# Designing a minibinder for parvalbumin

Our target is parvalbumin, a small calcium-binding protein, here from a cartilaginous fish. The site is a largely helical surface, rich in alanine, with charged residues along it and in the neighbouring loops.

Here is the target: MGITDYLDAGDVAAALAQCKAADSFSFKQFCATSGLAKKSSDTVNKIFNIIDEDGSGYIEAKELKFFLQNFSSDARELGDSEIKTVLSAMGMSDDGKMNATEFQKLVSA

And here is our starting minibinder, 86 residues long: SEERLEREIEKLIEIVRKMIAIAPPEIRPYFEYAIDLLRHGEFNLPIALALFQKLQRNLAGISPEIDKNIAEIIEKLKELIHEHHQ

In silico complex, binder last:
């Protein structure tokens, strides 16, 4: 099951268009435009599991680097500044890990 | 065939470029991304259609020229997708 099974293709395309330029990514804006912010906890958890490729139960900075590529294989990588901003929004520090509950809170923030 | 599909896609890209020229700066990234979708092959046509349908709803009334061009692009994409499936 791919992410496009859970989100409207036009919404995802618009979200990717908004952040195509380097350093233009905002997690809150992406979730709002893609429709992810309005999805049920169950749907958000399914998307978390897709991003958590290793099945570790955590999204780390290395998975965040490829965050957009989960939505389109041609999408760019997130830069270090963008990754740090996402992790800082959760109040996280050096470990840089996000579990499913933290992801839910960040998507709905 | 494939050559005809490429020619029709290029015509669509030219229409989008003309819209970029008159679009407010806030809207241009959506049209630029649409061009990228159209250039990267036939598998992106349903995604491009979905994007233009969203833009049609969200941009309605900003410009009669943009409204008309988006509607034309949507109808052409539907035709190309249908012909490709046949």
């Amino acid at each position: 099951m791919g992410i496009t099974d859970y989100l409207d293709a036009g919404d995802v395309a618009a979200a990717l268009a908004q952040c195509k330029a380097a350093d233009s990514f905002s997690f809150k804006q992406f979730c709002a435009t893609s429709g992810l912010a309005k999805k049920s906890s169950d749907t958000v958890n399914k998307i978390f599991n897709i991003i958590d490729e290793d099945g570790s139960g955590y999204i780390e900075a290395k998975e965040l680097k490829f965050f957009l590529q989960n939505f389109s294989s041609d999408a760019r990588e997130l830069g270090d500044s963008e990754i740090k901003t996402v992790l800082s929004a959760m109040g996280m520090s050096d470990d840089g890990k996000m579990n499913a509950t933290e992801f839910q809170k960040l998507v709905s923030a | 065939s494939e050559e005809r599909l490429e020619r029709e896609i290029e015509k669509l890209i030219e229409i989008v470029r003309k819209m970029i020229a008159i679009a407010p700066p806030e809207i241009r990234p959506y049209f630029e991304y649409a061009i990228d979708l159209l250039r990267h092959g036939e598998f992106n046509l349903p995604i491009a259609l979905a994007l233009f349908q969203k833009l049609q709803r969200n941009l309605a009334g900003i410009s009669p020229e943009i409204d008309k061009n988006i509607a034309e692009i949507i109808e052409k994409l539907k035709e190309l997708i249908h012909e490709h499936h046949q």

Every structure and binding effect we discuss is computed, and none is measured. Each trial mutates the best design so far, which we call the parent sequence.

## Position 33 on helix 2

In trial 1 the binder takes on Y33V, and its engagement with the target is likely impaired. The tyrosine lies against target A13, L16 and A17; with valine, no reliable binding pose emerges. Valine is hydrophobic, but probably too short to cover that patch.

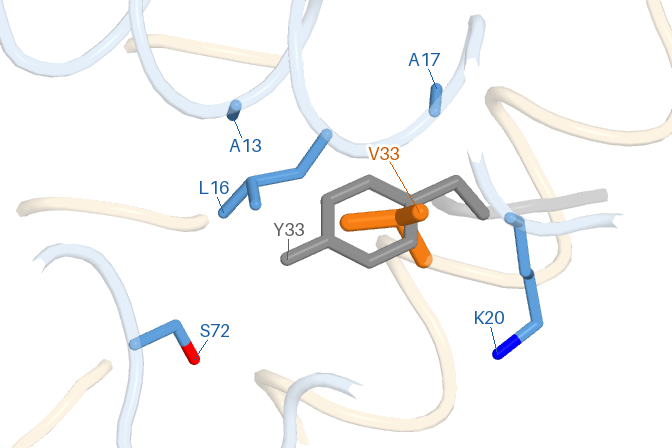
Y33V near target A13, L16, A17 and K20, with the old side chain gray, the new one orange and target residues blue. Throughout, dashed lines are the polar contacts of just the one model drawn; the description keeps to bonds found in a majority of the models.

Trial 2 tries Y33L, which lowers predicted affinity relative to the parent sequence. Leucine reaches farther than valine, yet the binder again cannot be placed with confidence. Both results suggest that this patch prefers a broad ring.

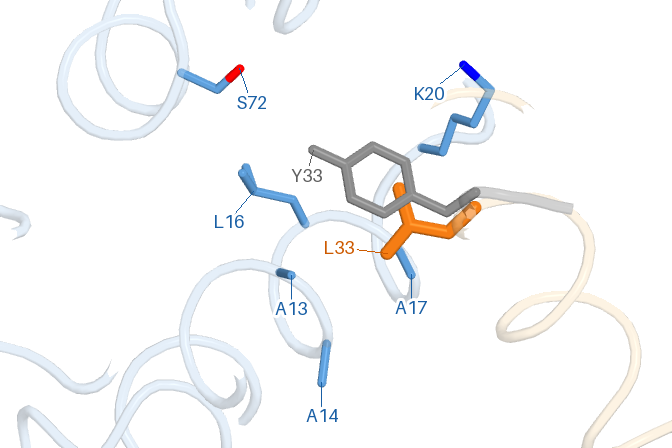
Y33L, overlaid on the earlier pose, near target A13, L16, A17 and K20.

## Positions 50 and 59 on helix 3

For trial 3, A50Y, affinity is estimated to be lower than that of the parent sequence. The binder's alanine touches target A9, and with tyrosine the pose becomes uncertain. Where two methyl groups meet, there may be little room for a ring.

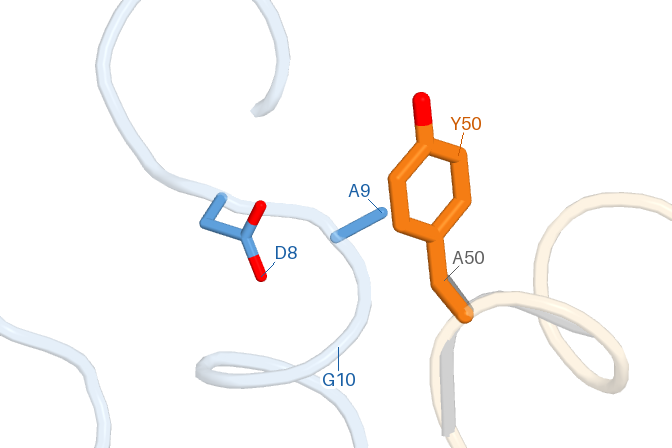
A50Y, overlaid on the earlier pose, near target D8, A9 and G10.

Give the binder L59Y, as in trial 4, and binding is expected to strengthen. Neither leucine nor tyrosine keeps a steady hold on the target, so the contacts do not explain the gain. We carry L59Y forward.

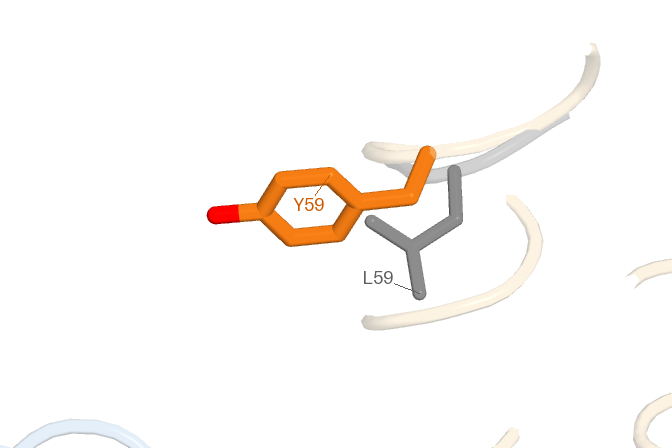
L59Y, with no target residue close enough to be drawn.

## Position 36 and the target's lysine

Against this new parent sequence, D36Q in trial 5 lowers computed affinity. The binder's aspartate forms a salt bridge with target K20, whereas glutamine offers that lysine a hydrogen bond. A polar contact survives, so the missing negative charge is the likely cost.

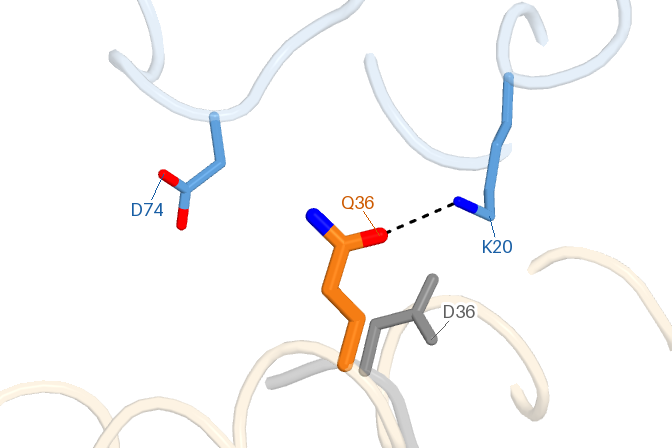
D36Q near target K20 and D74.

## Along the target's alanine-rich helix

In trial 6, the A50Q variant's estimated affinity is far below that of the parent sequence. The snug contact with target A9 gives way to an uncertain pose. Glutamine is flexible, but may still be too large, and its amide would be costly to bury without a partner.

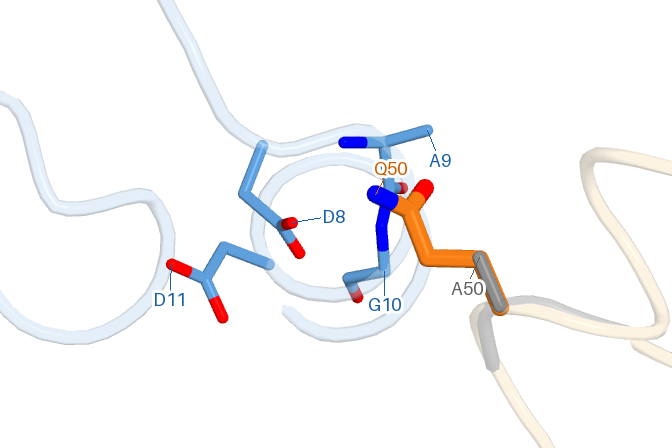
A50Q, overlaid on the earlier pose, near target D8, A9, G10 and D11.

With L51G, trial 7, engagement is likely to be severely impaired. The binder's leucine covers target A13 and A14, and the glycine variant has no dependable pose. Glycine removes the hydrophobic side chain and tends to loosen helices; either could matter.

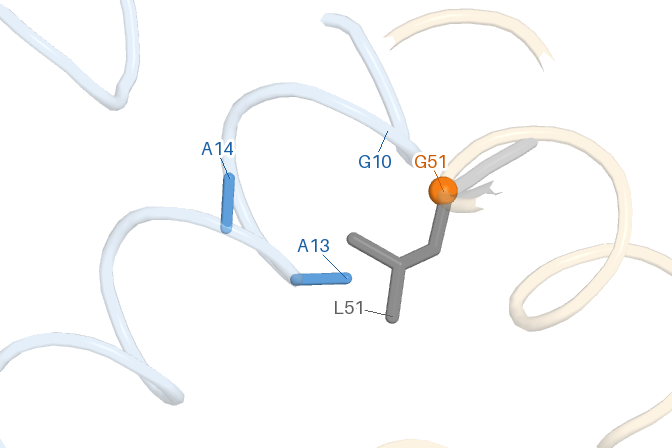
L51G, overlaid on the earlier pose, near target G10, A13 and A14.

Trial 8, L51I, sharply lowers predicted affinity from the parent sequence's level. Isoleucine matches leucine in size, yet its placement over target A13 and A14 is unresolved. Hydrophobicity alone appears insufficient, perhaps because branching next to the backbone gives the wrong shape.

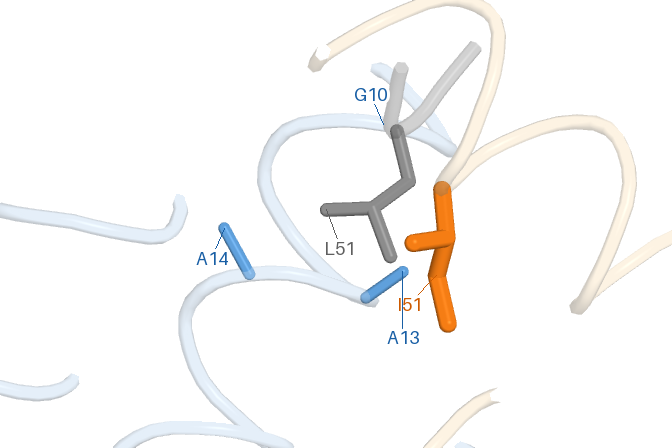
L51I near target G10, A13 and A14.

Trial 9 pairs A50G with L51S, and estimated affinity falls far below that of the parent sequence. The original residues meet target A9, A13 and A14; the variant cannot be positioned reliably. Lost nonpolar packing is plausible, though we cannot divide the blame between the mutations.

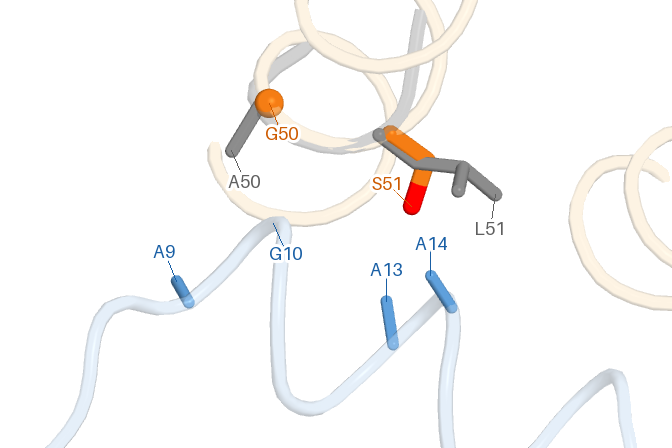
A50G and L51S, overlaid on the earlier pose, near target A9, G10, A13 and A14.

When the binder takes on A50G and K54I in trial 10, binding is expected to weaken greatly. In the parent sequence, A50 touches target A9, while K54 rests against target D11 and A14 and forms a salt bridge with that aspartate. Removing the methyl group and the charge leaves no trustworthy pose, and either mutation could be responsible.

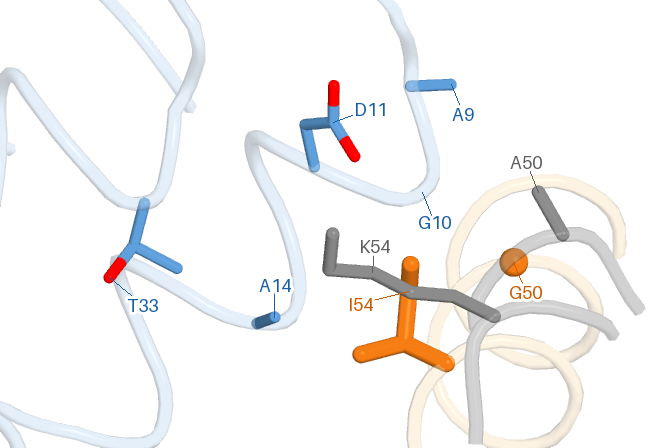
A50G and K54I near target A9, G10, D11, A14 and T33.

Trial 11 combines Y30H and D36Y on helix 2, greatly lowering modelled affinity against the parent sequence. Binder Y30 lies across target A14, A17 and Q18, hydrogen-bonding to the last, while binder D36 pairs with target K20. The variant's pose is uncertain; the smaller ring at 30 and the lost charge at 36 may both contribute.

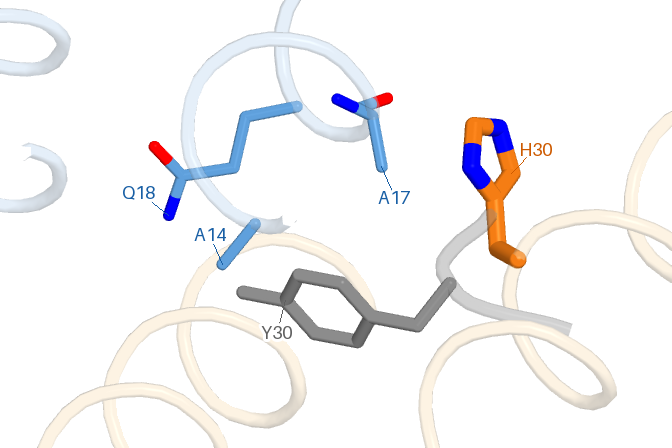
Y30H near target A14, A17 and Q18.

For A50F, trial 12, affinity is estimated to be much lower than that of the parent sequence. Once more, replacing the alanine facing target A9 leaves the pose in doubt. Tyrosine, glutamine and phenylalanine differ in polarity but all add bulk, so crowding is the simplest reading.

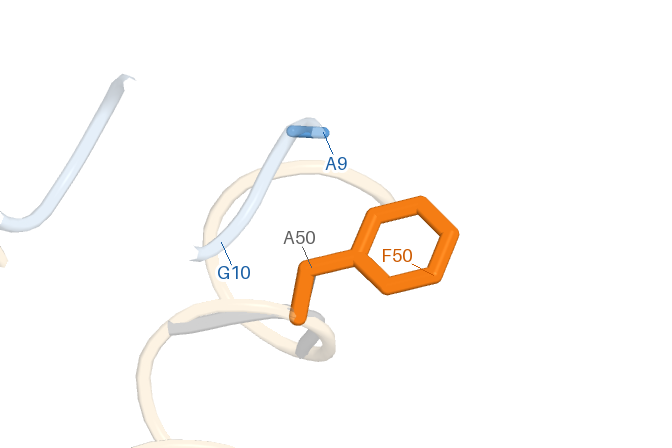
A50F, overlaid on the earlier pose, near target A9 and G10.

If the binder takes on K54Y, as in trial 13, engagement will likely be greatly enhanced. The lysine's salt bridge goes, but tyrosine keeps the packing against target D11 and A14 and extends it to G10 and T33. Meanwhile, binder R57 gains salt bridges with target D8 and D11.

Glycine leaves backbone exposed for a ring to lie on, so the gain may reflect broader packing together with the new charge pairs. K54Y joins L59Y in the parent sequence.

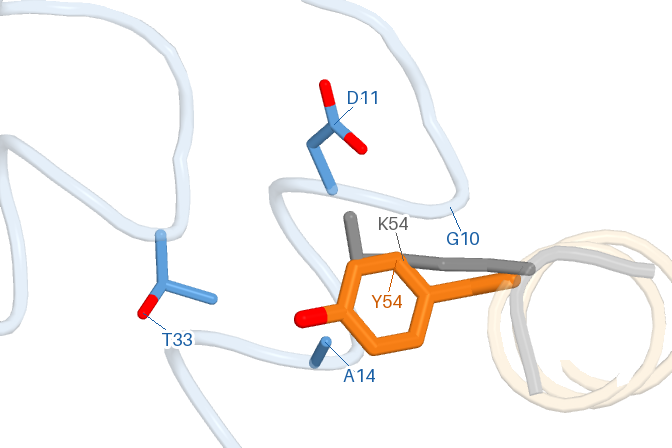
K54Y near target G10, D11, A14 and T33.

Trial 14 revisits Y33L on this background, where it steeply lowers predicted affinity. The tyrosine now contacts target K20 as well as A13, L16 and A17, and leucine again yields no convincing pose. The ring at 54 apparently cannot make up for losing this one.

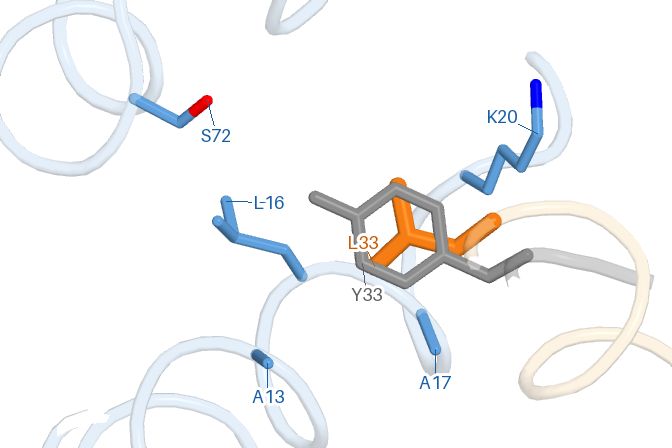
Y33L near target A13, L16, A17, K20 and S72.

Trial 15 brings P29Q and Y54K, with estimated affinity below that of the parent sequence. On helix 2, proline only grazes target A17, whereas glutamine settles against target Q18. Lysine at 54 regains its salt bridge with target D11 but loses touch with T33, and both salt bridges from binder R57 disappear. Given trial 13, the reversal probably drives the loss; the effect of P29Q alone is unknown.

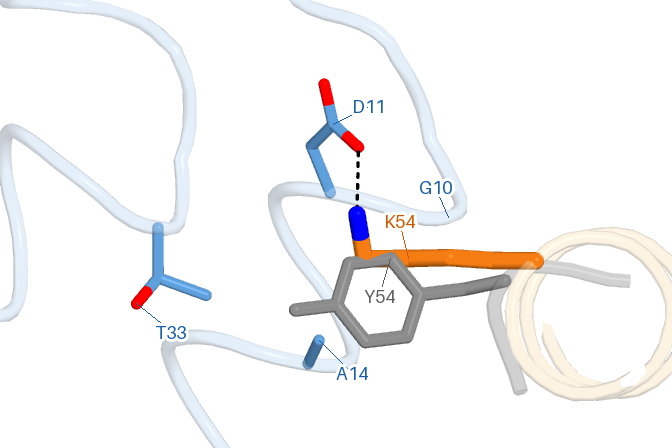
Y54K near target G10, D11, A14 and T33.

## Positions 43, 47 and 36

With F43K and I47F on helix 3, trial 16, the binder is expected to engage the target more strongly. Phenylalanine at 43 has no lasting target contact, while lysine forms a salt bridge with D74 in a target loop. Isoleucine at 47 just brushes target A13, while phenylalanine spreads over A9, V12, A13 and L16. Charge pairing and wider hydrophobic cover could both help, but neither is tested alone. We keep both mutations.

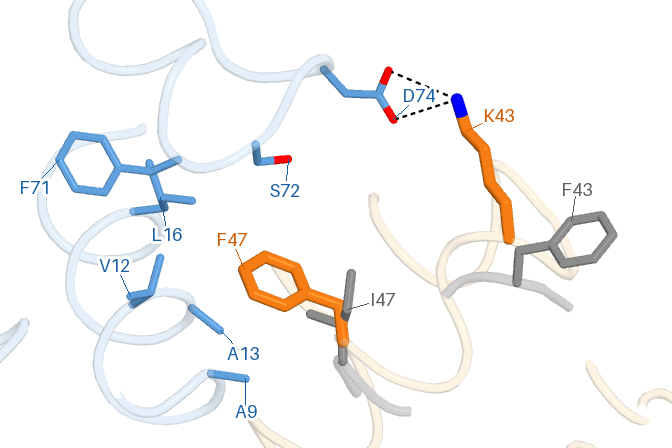
F43K and I47F near target A9, V12, A13, L16, F71 and D74.

In trial 17, D36E keeps predicted affinity about level with the parent sequence. Aspartate both leans on target K20 and forms a salt bridge with it; glutamate retains only the bridge. Alongside D36Q, this suggests that charge matters more than length. The parent sequence keeps D36.

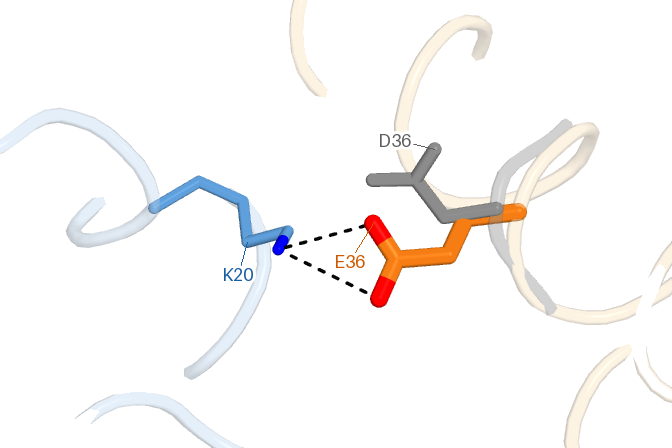
D36E near target K20.

## The whole interface

The best design is the one from trial 16, carrying F43K, I47F, K54Y and L59Y. It is predicted to bind far better than the start, with a confidently modelled interface.

Here is its sequence: SEERLEREIEKLIEIVRKMIAIAPPEIRPYFEYAIDLLRHGEKNLPFALALFQYLQRNYAGISPEIDKNIAEIIEKLKELIHEHHQ

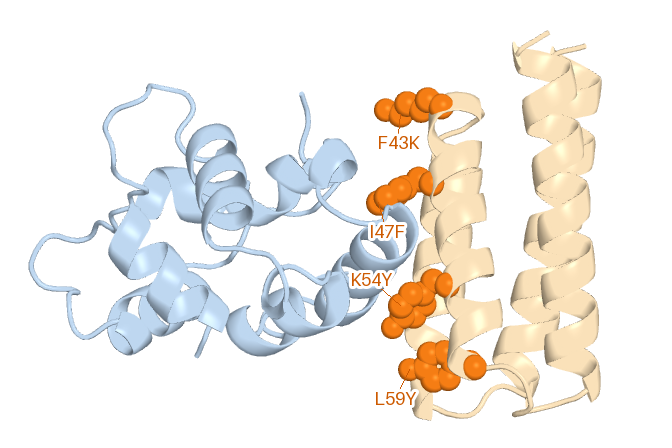
The final complex, with the target pale blue, the binder pale orange and side chains that differ from the start as orange spheres.

So what does this parvalbumin want? The predictions favor aromatic rings over its alanine-rich helix: binder Y33 and Y54 most clearly, with Y30 and F47 supported only by paired mutations. Among these rings, they favor a small alanine at binder position 50 and leucine at 51.

Around that core, they favor complementary charges: an acidic residue at 36 for target K20, lysine at 43 for target D74, and arginine at 57 for target D8 and D11, though the last two are never tested in isolation. Tyrosine at 59 is preferred too, for reasons the contacts leave open.

The changes to avoid in the binder, by these predictions, are smaller aliphatic side chains at 33, loss of the charge at 36, added bulk at 50, and shrinking or reshaping the leucine at 51.